Sequence edits in a nanobody modelled against a Rieske-like [2Fe-2S] domain-containing protein

The target is a Rieske-like [2Fe-2S] domain-containing protein from Micrococcales.

Target sequence: MTWTAVCRLEELQPERGVAALVGEAQVALFRLLDGTVLGIDHTDPFSGANVMARGIVGTKVVEGEEVPVVTSPMYKQVFDLRTGVCLTDGATMPDRGSLRPRPEEEGRHMDSGNETVTLKTWLVRVNGEAVEVKDART

Starting nanobody (VHH), numbered sequentially along the chain: QVQLQESGGGLVQAGGSLRLSCAASGSTFGIKSMGWYRQAPGKQRELVAVIDSLGTTYADSVKGRFTISRDNAKNTVYLQMDSLRPEDTAVYYCNALQRTDLIRLYWGQGTQVTVSS

Predicted starting complex, target first:
């Protein structure tokens, strides 16, 4: 997979997300205050809605280090923008099927398919004035 | 949908000039900028020049030699390429950025520019 131009850097305002189309995928792009550009799927993995570019950018301390995060506008889960890892406590299937109670809270249960919900992240680079992305798994 | 039609490519000797043109048609509302990218064999596509309502931007490798301009009435952009070098040899692609609730980039079919030494 090659690098694909998806927007121009001038389209990205600090701490504001922009949704862009990459083939059939929608990517949410964020420019941080230090100029770093990060990309995640635009689709919220909990709701299925294409909303992540409208999320609130912030910083959260994780194990003594500040990490850039985005909070989904749907269910308010907080995701690490660099890794896509959901940082919200109890980030398990809260609204999935009839298994809503989690009797084995300390240990994972059979619905653990969403135990470590992770947003897909994209490799992002700035090439001149172009913001380019590449699927990290290709 | 936006369609981009490119023209003006060809073979030219080093030091020569070419002028590329690209006309946009179709659903052109929301087009914020138009520009040119190029791709040499075995290399990634790279930005050459872009023009929007605020001005122009050029890749460092073409500054002073290439000039982008546009005719707003015709939704057409031009790339004047002077002092061409063999390393400018590439397929040149017209590009348009359309911004609504979702950013879309449109690409032309490409036009070959070959600069002989």
């Amino acid at each position: 997979m090659t690098w694909t131009a998806v927007c121009r850097l001038e389209e990205l305002q600090p701490e504001r997300g922009v949704a862009a189309l990459v083939g059939e995928a929608q990517v949410a792009l964020f420019r941080l205050l230090d100029g770093t550009v990060l990309g995640i799927d635009h689709t919220d993995p909990f709701s299925g809605a294409n909303v992540m570019a409208r999320g609130i950018v912030g910083t959260k301390v994780v194990e003594g280090e500040e990490v850039p995060v985005v909070t989904s506008p749907m269910y308010k889960q907080v995701f690490d923008l660099r890794t896509g890892v959901c940082l919200t406590d109890g980030a398990t299937m809260p609204d999935r099927g009839s298994l809503r109670p989690r009797p084995e809270e300390e240990g994972r249960h059979m619905d653990s398919g969403n135990e470590t919900v992770t947003l897909k992240t994209w490799l992002v680079r700035v090439n001149g004035e172009a913001v380019e992305v590449k699927d990290a798994r290709t | 949908q936006v369609q981009l039609q490119e023209s003006g490519g060809g073979l030219v000797q080093a030091g020569g000039s070419l002028r590329l043109s690209c006309a946009a048609s179709g659903s052109t509302f929301g087009i914020k900028s138009m520009g040119w990218y190029r791709q040499a064999p075995g290399k990634q596509r790279e930005l050459v020049a872009v023009i929007d309502s605020l001005g122009t931007t050029y890749a460092d490798s073409v500054k002073g030699r290439f000039t982008i301009s546009r005719d707003n009435a015709k939704n057409t952009v031009y790339l004047q390429m002077d002092s061409l070098r063999p390393e400018d040899t590439a397929v040149y692609y017209c590009n348009a950025l359309q911004r609504t609730d979702l950013i879309r980039l449109y690409w032309g079919q490409g036009t070959q520019v070959t600069v002989s030494s």

All structures and binding outcomes described here are predictions from computer models of the complex, not measurements.

Variant 1 makes the edit L105F in the binder's CDR3, where the leucine rests against target strand residues A5, V6 and C7. Predicted affinity increases greatly. The phenylalanine keeps these contacts and also reaches target R8, probably because its broad ring covers more of the strand. This variant becomes the parent sequence.

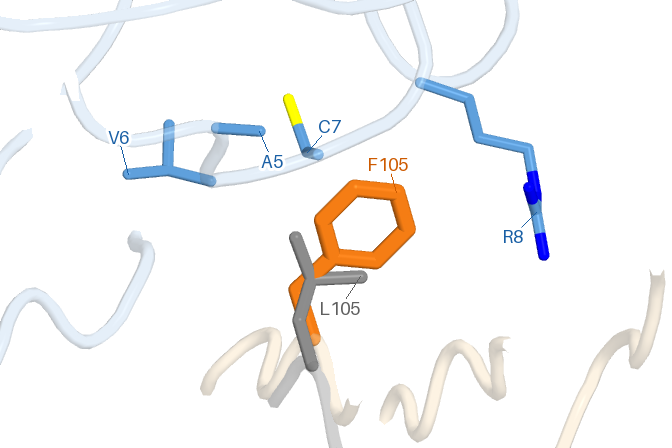
Close-up of L105F beside target A5, V6, C7 and R8, with the old side chain in gray, the new one in orange and target residues in blue. Only one of the repeated predictions is pictured each time, with dashes for its possible hydrogen bonds; some don't hold up in repeat predictions, and the text doesn't count them.

Variant 2 combines D52S in CDR2 with L102P in CDR3. Binder D52 sits near the similarly charged target E10, and L102 lies against target A19, A20, L21 and Q26. The pair is predicted to strengthen binding. S52 makes no consistent contact, while P102 touches the same residues as the leucine. Relief of charge repulsion and a stiffer CDR3 are both plausible causes, and they cannot be separated here. Both edits are carried forward.

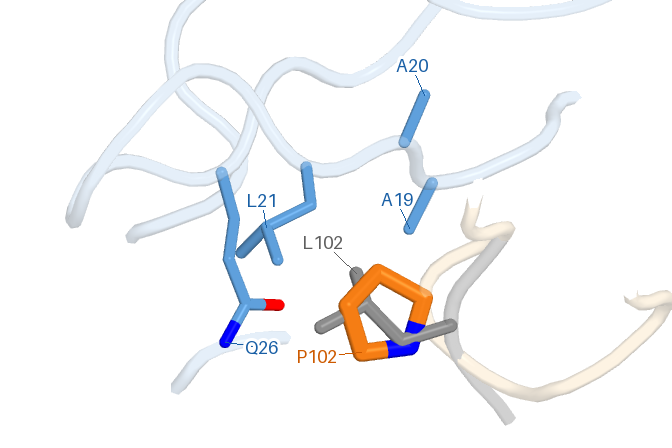
Close-up of L102P with target A19, A20, L21 and Q26.

Variant 3 introduces L54R in CDR2, replacing a leucine that has no persistent contact with the target. Predicted affinity is essentially unchanged. The arginine also fails to engage the target, which suggests that a positive charge here is not sufficient by itself. The parent sequence is retained.

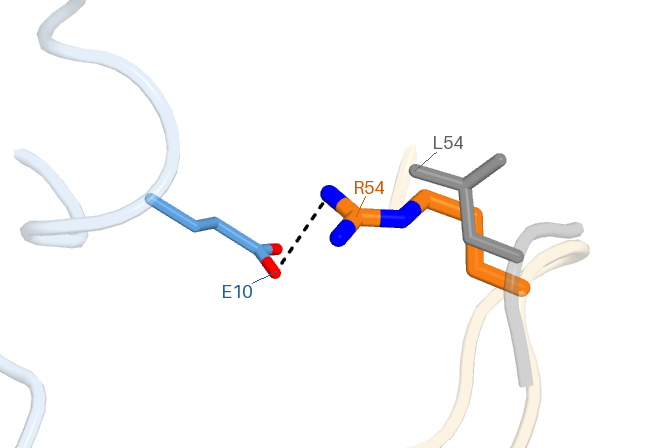
Close-up of L54R with target E10.

Variant 4 carries P102E, at the binder proline that contacts target A19, A20, L21 and Q26. This edit is predicted to impair binding severely, and the model gives no reliable placement of the nanobody. Glutamate probably suits this largely nonpolar patch poorly, since its charge would be partly shielded from water with no positive partner among these residues. The parent sequence keeps P102.

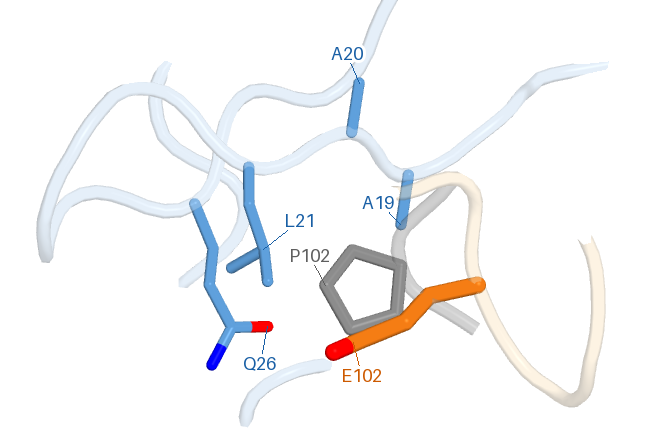
Close-up of P102E with target A19, A20, L21 and Q26.

Variant 5 pairs P102L with F105P. Binder P102 covers the target patch around A20, and F105 lies along target A5 to R8. Predicted affinity decreases sharply, and the nanobody shifts position. L102 misses target Q26, and P105 only grazes target T4, A5 and L21. Binder Y37 gains contact with target A5, but the hydrogen bonds from binder S33 and Y37 to target R8 disappear, as does the salt bridge from binder K32 to target E11. Because earlier designs accommodate L102, the small proline at 105 is the likelier cause. Neither edit is kept.

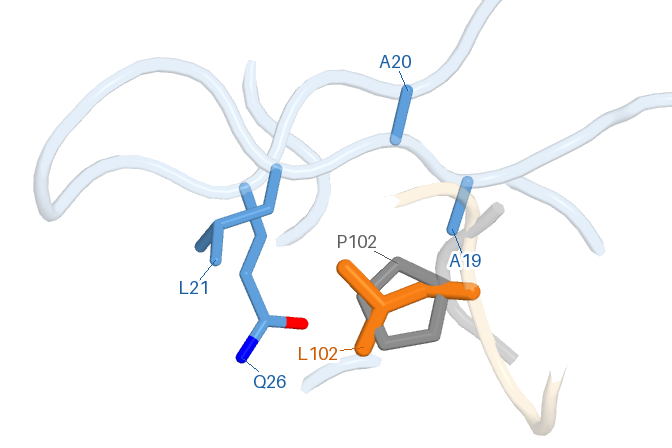
Close-up of P102L with target A19, A20, L21 and Q26.

Variant 6 contains R104Y and F105L, at adjacent CDR3 residues that touch target L21 and the target's A5 to R8 stretch, respectively. The combination is predicted to weaken binding greatly, and no dependable complex emerges. Restoring leucine presumably gives up the gain seen in variant 1, while any separate effect of the tyrosine is unknown. The parent sequence stands.

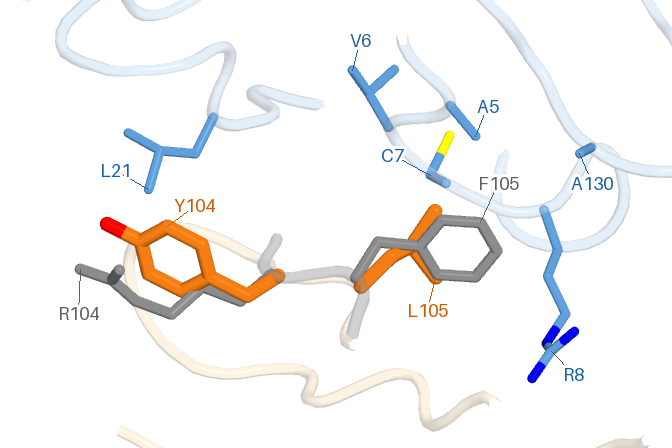
Close-up of F105L and R104Y, superimposed on the parent pose, with target A5, V6, C7, R8, L21 and A130.

Variant 7 joins L54R to L97N. Binder L54 has no stable target partner, whereas L97 in CDR3 contacts target C7, R8 and E11. Predicted affinity increases substantially. N97 stays against target R8 and E11 and forms hydrogen bonds to the R8 backbone and to E11. Binder R54 now lies against target E10 in a salt bridge, and S52 hydrogen bonds to the same glutamate. Binder R99 settles against target E11 and F105 reaches target A130, although binder K32 loses its contact and salt bridge with E11.

This variant differs from variant 3 only at position 97, so the asparagine makes the difference when R54 is present. Its small amide probably satisfies polar groups that leucine merely covers, and may seat the binder so that CDR2 can reach target E10. Both edits enter the parent sequence.

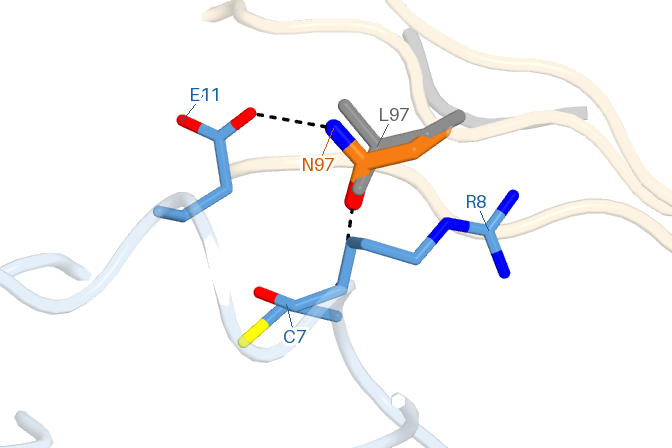
Close-up of L97N with target C7, R8 and E11.

Variant 8 makes the edit N97Y, replacing the binder asparagine that hydrogen bonds to the target R8 backbone and to E11. A large decrease in predicted affinity follows, and the binding mode becomes uncertain. Tyrosine is probably too bulky for this site, and its hydroxyl lies too far from the main chain to stand in for the amide. N97 is retained.

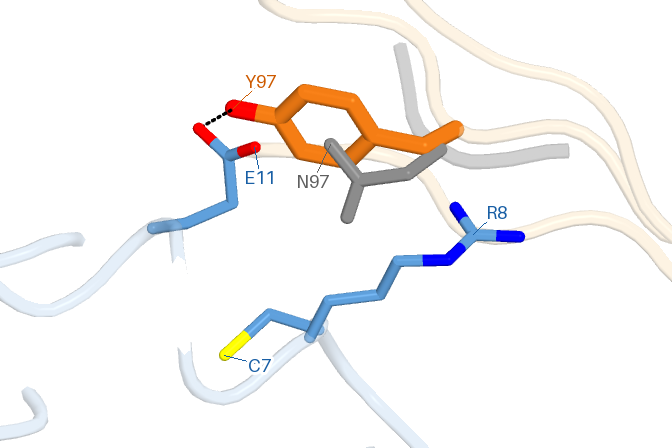
Close-up of N97Y with target C7, R8 and E11.

Variant 9 combines S33P in CDR1 with R54Y in CDR2. Binder S33 hydrogen bonds to target R8, and binder R54 forms the salt bridge with target E10. Together the edits are predicted to impair binding markedly, with no well-defined complex. Proline lacks the serine hydroxyl and constrains the backbone, while tyrosine lacks the positive charge, so either could be responsible. Both are discarded.

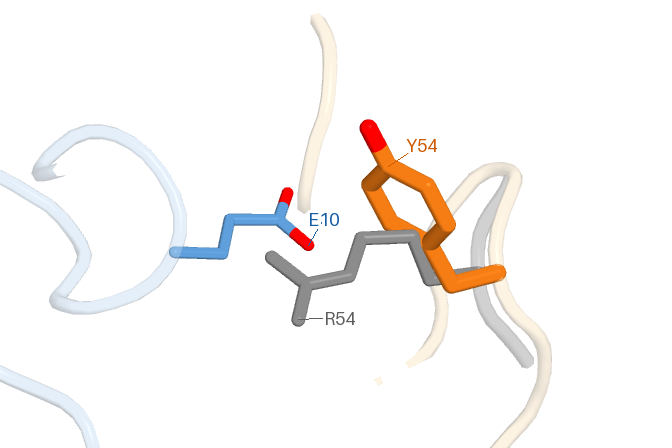
Close-up of R54Y, superimposed on the parent pose, with target E10.

Variant 10 carries R54K and A96R. Binder R54 pairs with target E10, and A96 in CDR3 only brushes target R8. Predicted affinity decreases steeply, and the nanobody cannot be placed with confidence. Lysine preserves the charge at 54, whereas the edit at 96 brings a long, positive side chain near target R8. Crowding or repulsion there is plausible, but a need for arginine at 54 is not excluded. The parent sequence is unchanged.

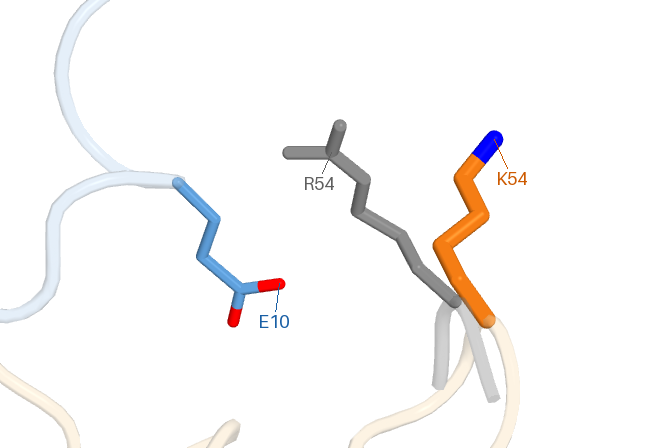
Close-up of R54K, superimposed on the parent pose, with target E10.

Variant 11 introduces V50T and F105V. Binder V50 in CDR2 rests against target R8, and F105 spans target A5 to R8 and A130. These edits are predicted to weaken binding considerably, leaving no trustworthy model of the complex. Valine at 105 probably covers too little surface, and threonine at 50 makes a nonpolar contact more polar, though their shares are unresolved. Neither is adopted.

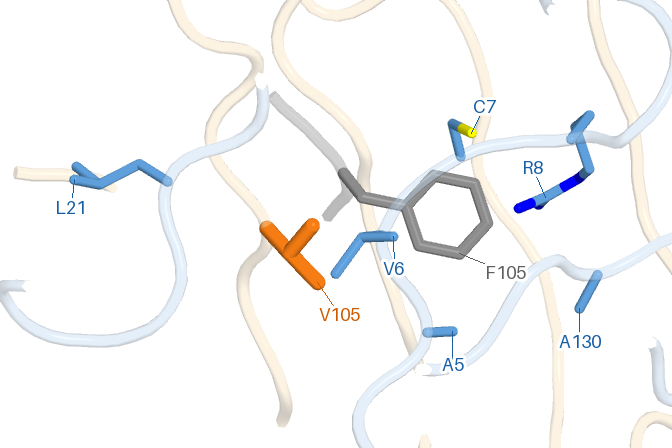
Close-up of F105V with target A5, V6, C7, R8, L21 and A130.

Variant 12 has the CDR3 edits N95E and N97Y. Binder N95 hydrogen bonds to target R8, and N97 to the R8 backbone and E11. Predicted affinity decreases greatly, and the docking geometry is unresolved. Glutamate could in principle pair with target R8, but N97Y is already highly unfavorable alone, so the result shows only that E95 does not rescue it. The parent sequence keeps both asparagines.

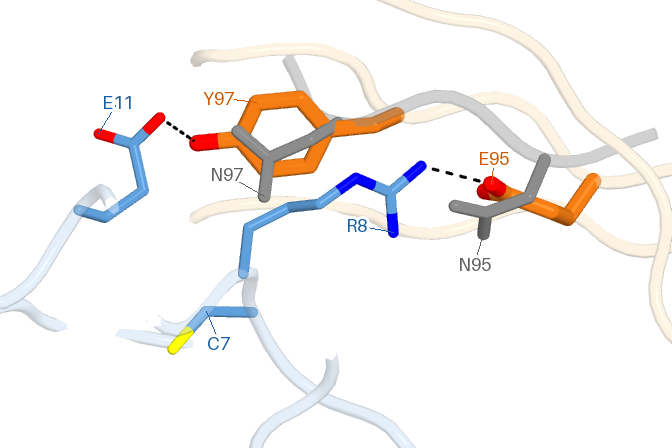
Close-up of N97Y and N95E with target C7, R8 and E11.

Variant 13 pairs G35L with N97F. Binder G35 in CDR1 makes only marginal contact with target R8, while N97 bonds to target R8 and E11. The variant is predicted to impair binding heavily and yields no credible bound arrangement. Both edits add bulk around target R8, and phenylalanine cannot supply the amide's hydrogen bonds, so crowding and lost polar contacts may both contribute. The edits are dropped.

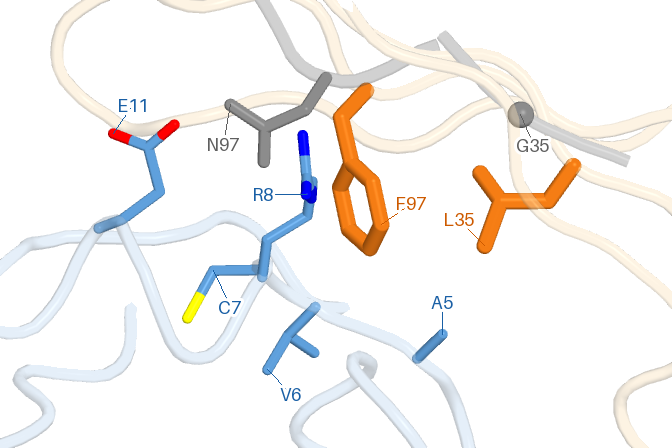
Close-up of N97F and G35L with target A5, V6, C7, R8 and E11.

Variant 14 combines R54E, at the binder's salt bridge to target E10, with F105L, at the ring that covers target A5 to R8 and A130. The decrease in predicted affinity is large. E54 places a negative charge near target E10, and L105 no longer reaches target R8 or A130. Binder S33 gains a hydrogen bond to E10, but binder I103 loses its contact with target A20 and its main-chain hydrogen bond to L21. Repulsion and looser CDR3 packing probably act together, and the parent sequence remains.

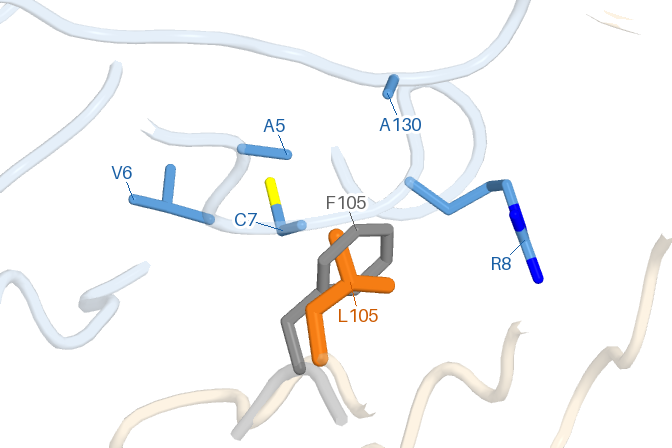
Close-up of F105L with target A5, V6, C7, R8 and A130.

Variant 15 carries N97L and F105L, restoring the starting residues in place of the amide bonded to target R8 and E11 and the ring lying along target A5 to R8 and A130. This is predicted to weaken binding sharply. L97 touches target C7, R8 and E11 without hydrogen bonding, L105 reaches only A5 and V6, and binder Y37 loses its hydrogen bond to R8. Leucine appears to fit at both sites while offering less than the residue it replaces. Neither reversion is kept.

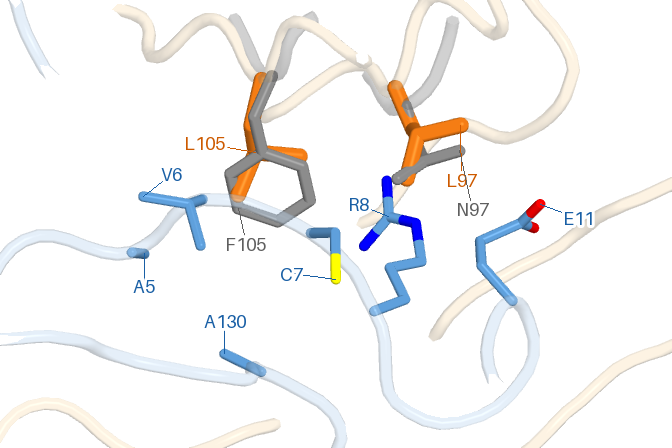
Close-up of F105L and N97L with target A5, V6, C7, R8, E11 and A130.

Variant 16 makes the edits S52K and N97W. Binder S52 hydrogen bonds to target E10, and N97 to target R8 and E11. Predicted affinity decreases strongly, and the model does not settle on a reliable complex. Tryptophan is probably too large, in keeping with the other aromatic residues at 97, and this may mask any attraction between K52 and target E10. The parent sequence is retained.

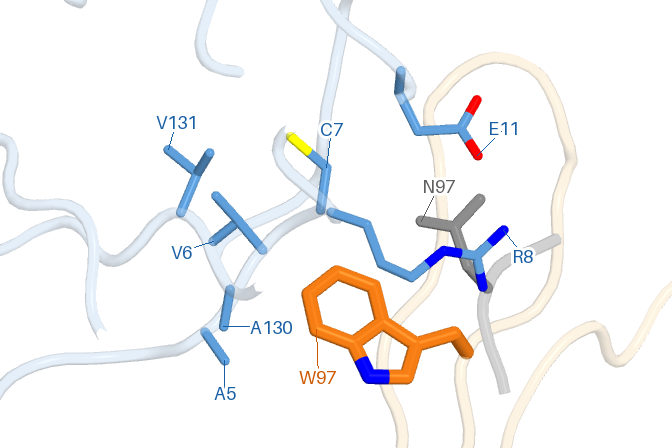
Close-up of N97W with target A5, V6, C7, R8, E11, A130 and V131.

Variant 17 contains D101E and F105Y in CDR3. Binder D101 forms a salt bridge with the target's own R54, and F105 contacts target A5 to R8 and A130. Although chemically conservative, the pair is predicted to impair binding greatly. E101 only skims target R54. Y105 keeps the A5 to R8 contacts and hydrogen bonds to R8, but loses A130. Binder Y37 loses its hydrogen bonds to target R8 and the G128 backbone, and N97 packs less closely against target E11. The longer acid may misalign the salt bridge, and the new hydroxyl may compete with Y37. Neither edit is carried forward.

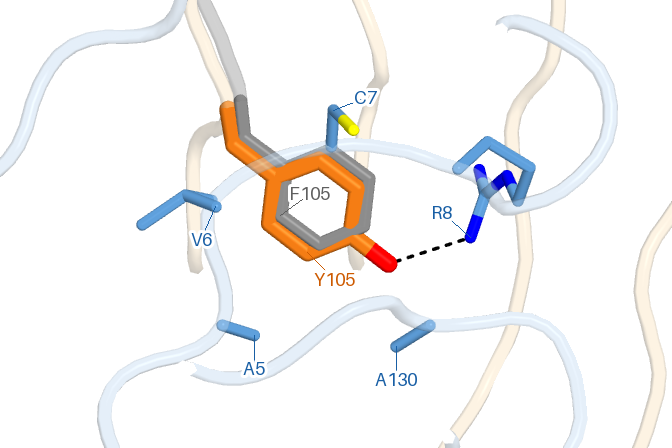
Close-up of F105Y with target A5, V6, C7, R8 and A130.

The best design overall is variant 7, which carries D52S, L54R, L97N, L102P and L105F. Its predicted affinity is far higher than that of the starting nanobody, and its interface is modelled with confidence.

Final sequence: QVQLQESGGGLVQAGGSLRLSCAASGSTFGIKSMGWYRQAPGKQRELVAVISSRGTTYADSVKGRFTISRDNAKNTVYLQMDSLRPEDTAVYYCNANQRTDPIRFYWGQGTQVTVSS

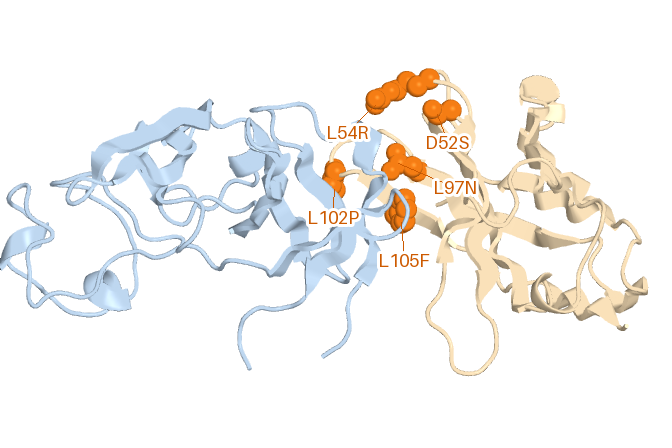
The whole final complex, with the target in pale blue, the binder in pale orange and side chains that differ from the start as orange spheres.

The predictions favor a binder whose CDR3 covers the target's nonpolar strand surface. Phenylalanine at 105 suits target A5 to R8 and A130, and an uncharged residue such as proline at 102 suits target A19 to L21 and Q26. Between them, binder I103 contacts target C7, E11, V18 and A20 and forms main-chain hydrogen bonds with A19 and L21, while binder R104 rests on L21.

Around target R8, the models favor a compact amide at binder position 97, supported by hydrogen bonds from binder S33, Y37 and N95 and by contact with V50. The target's charged helical residues are met by complementary side chains, with binder S52 and R54 at E10, binder R99 at E11 and binder D101 at target R54. The arginine at binder position 54 engages only in designs that also have N97.

The predictions argue most directly against tyrosine at 97, glutamate at 102 and leucine in place of F105. With less certainty, because these edits come in pairs, they also disfavor other aromatic residues at 97, proline, valine or tyrosine at 105, added bulk near target R8 and acidic side chains facing target E10.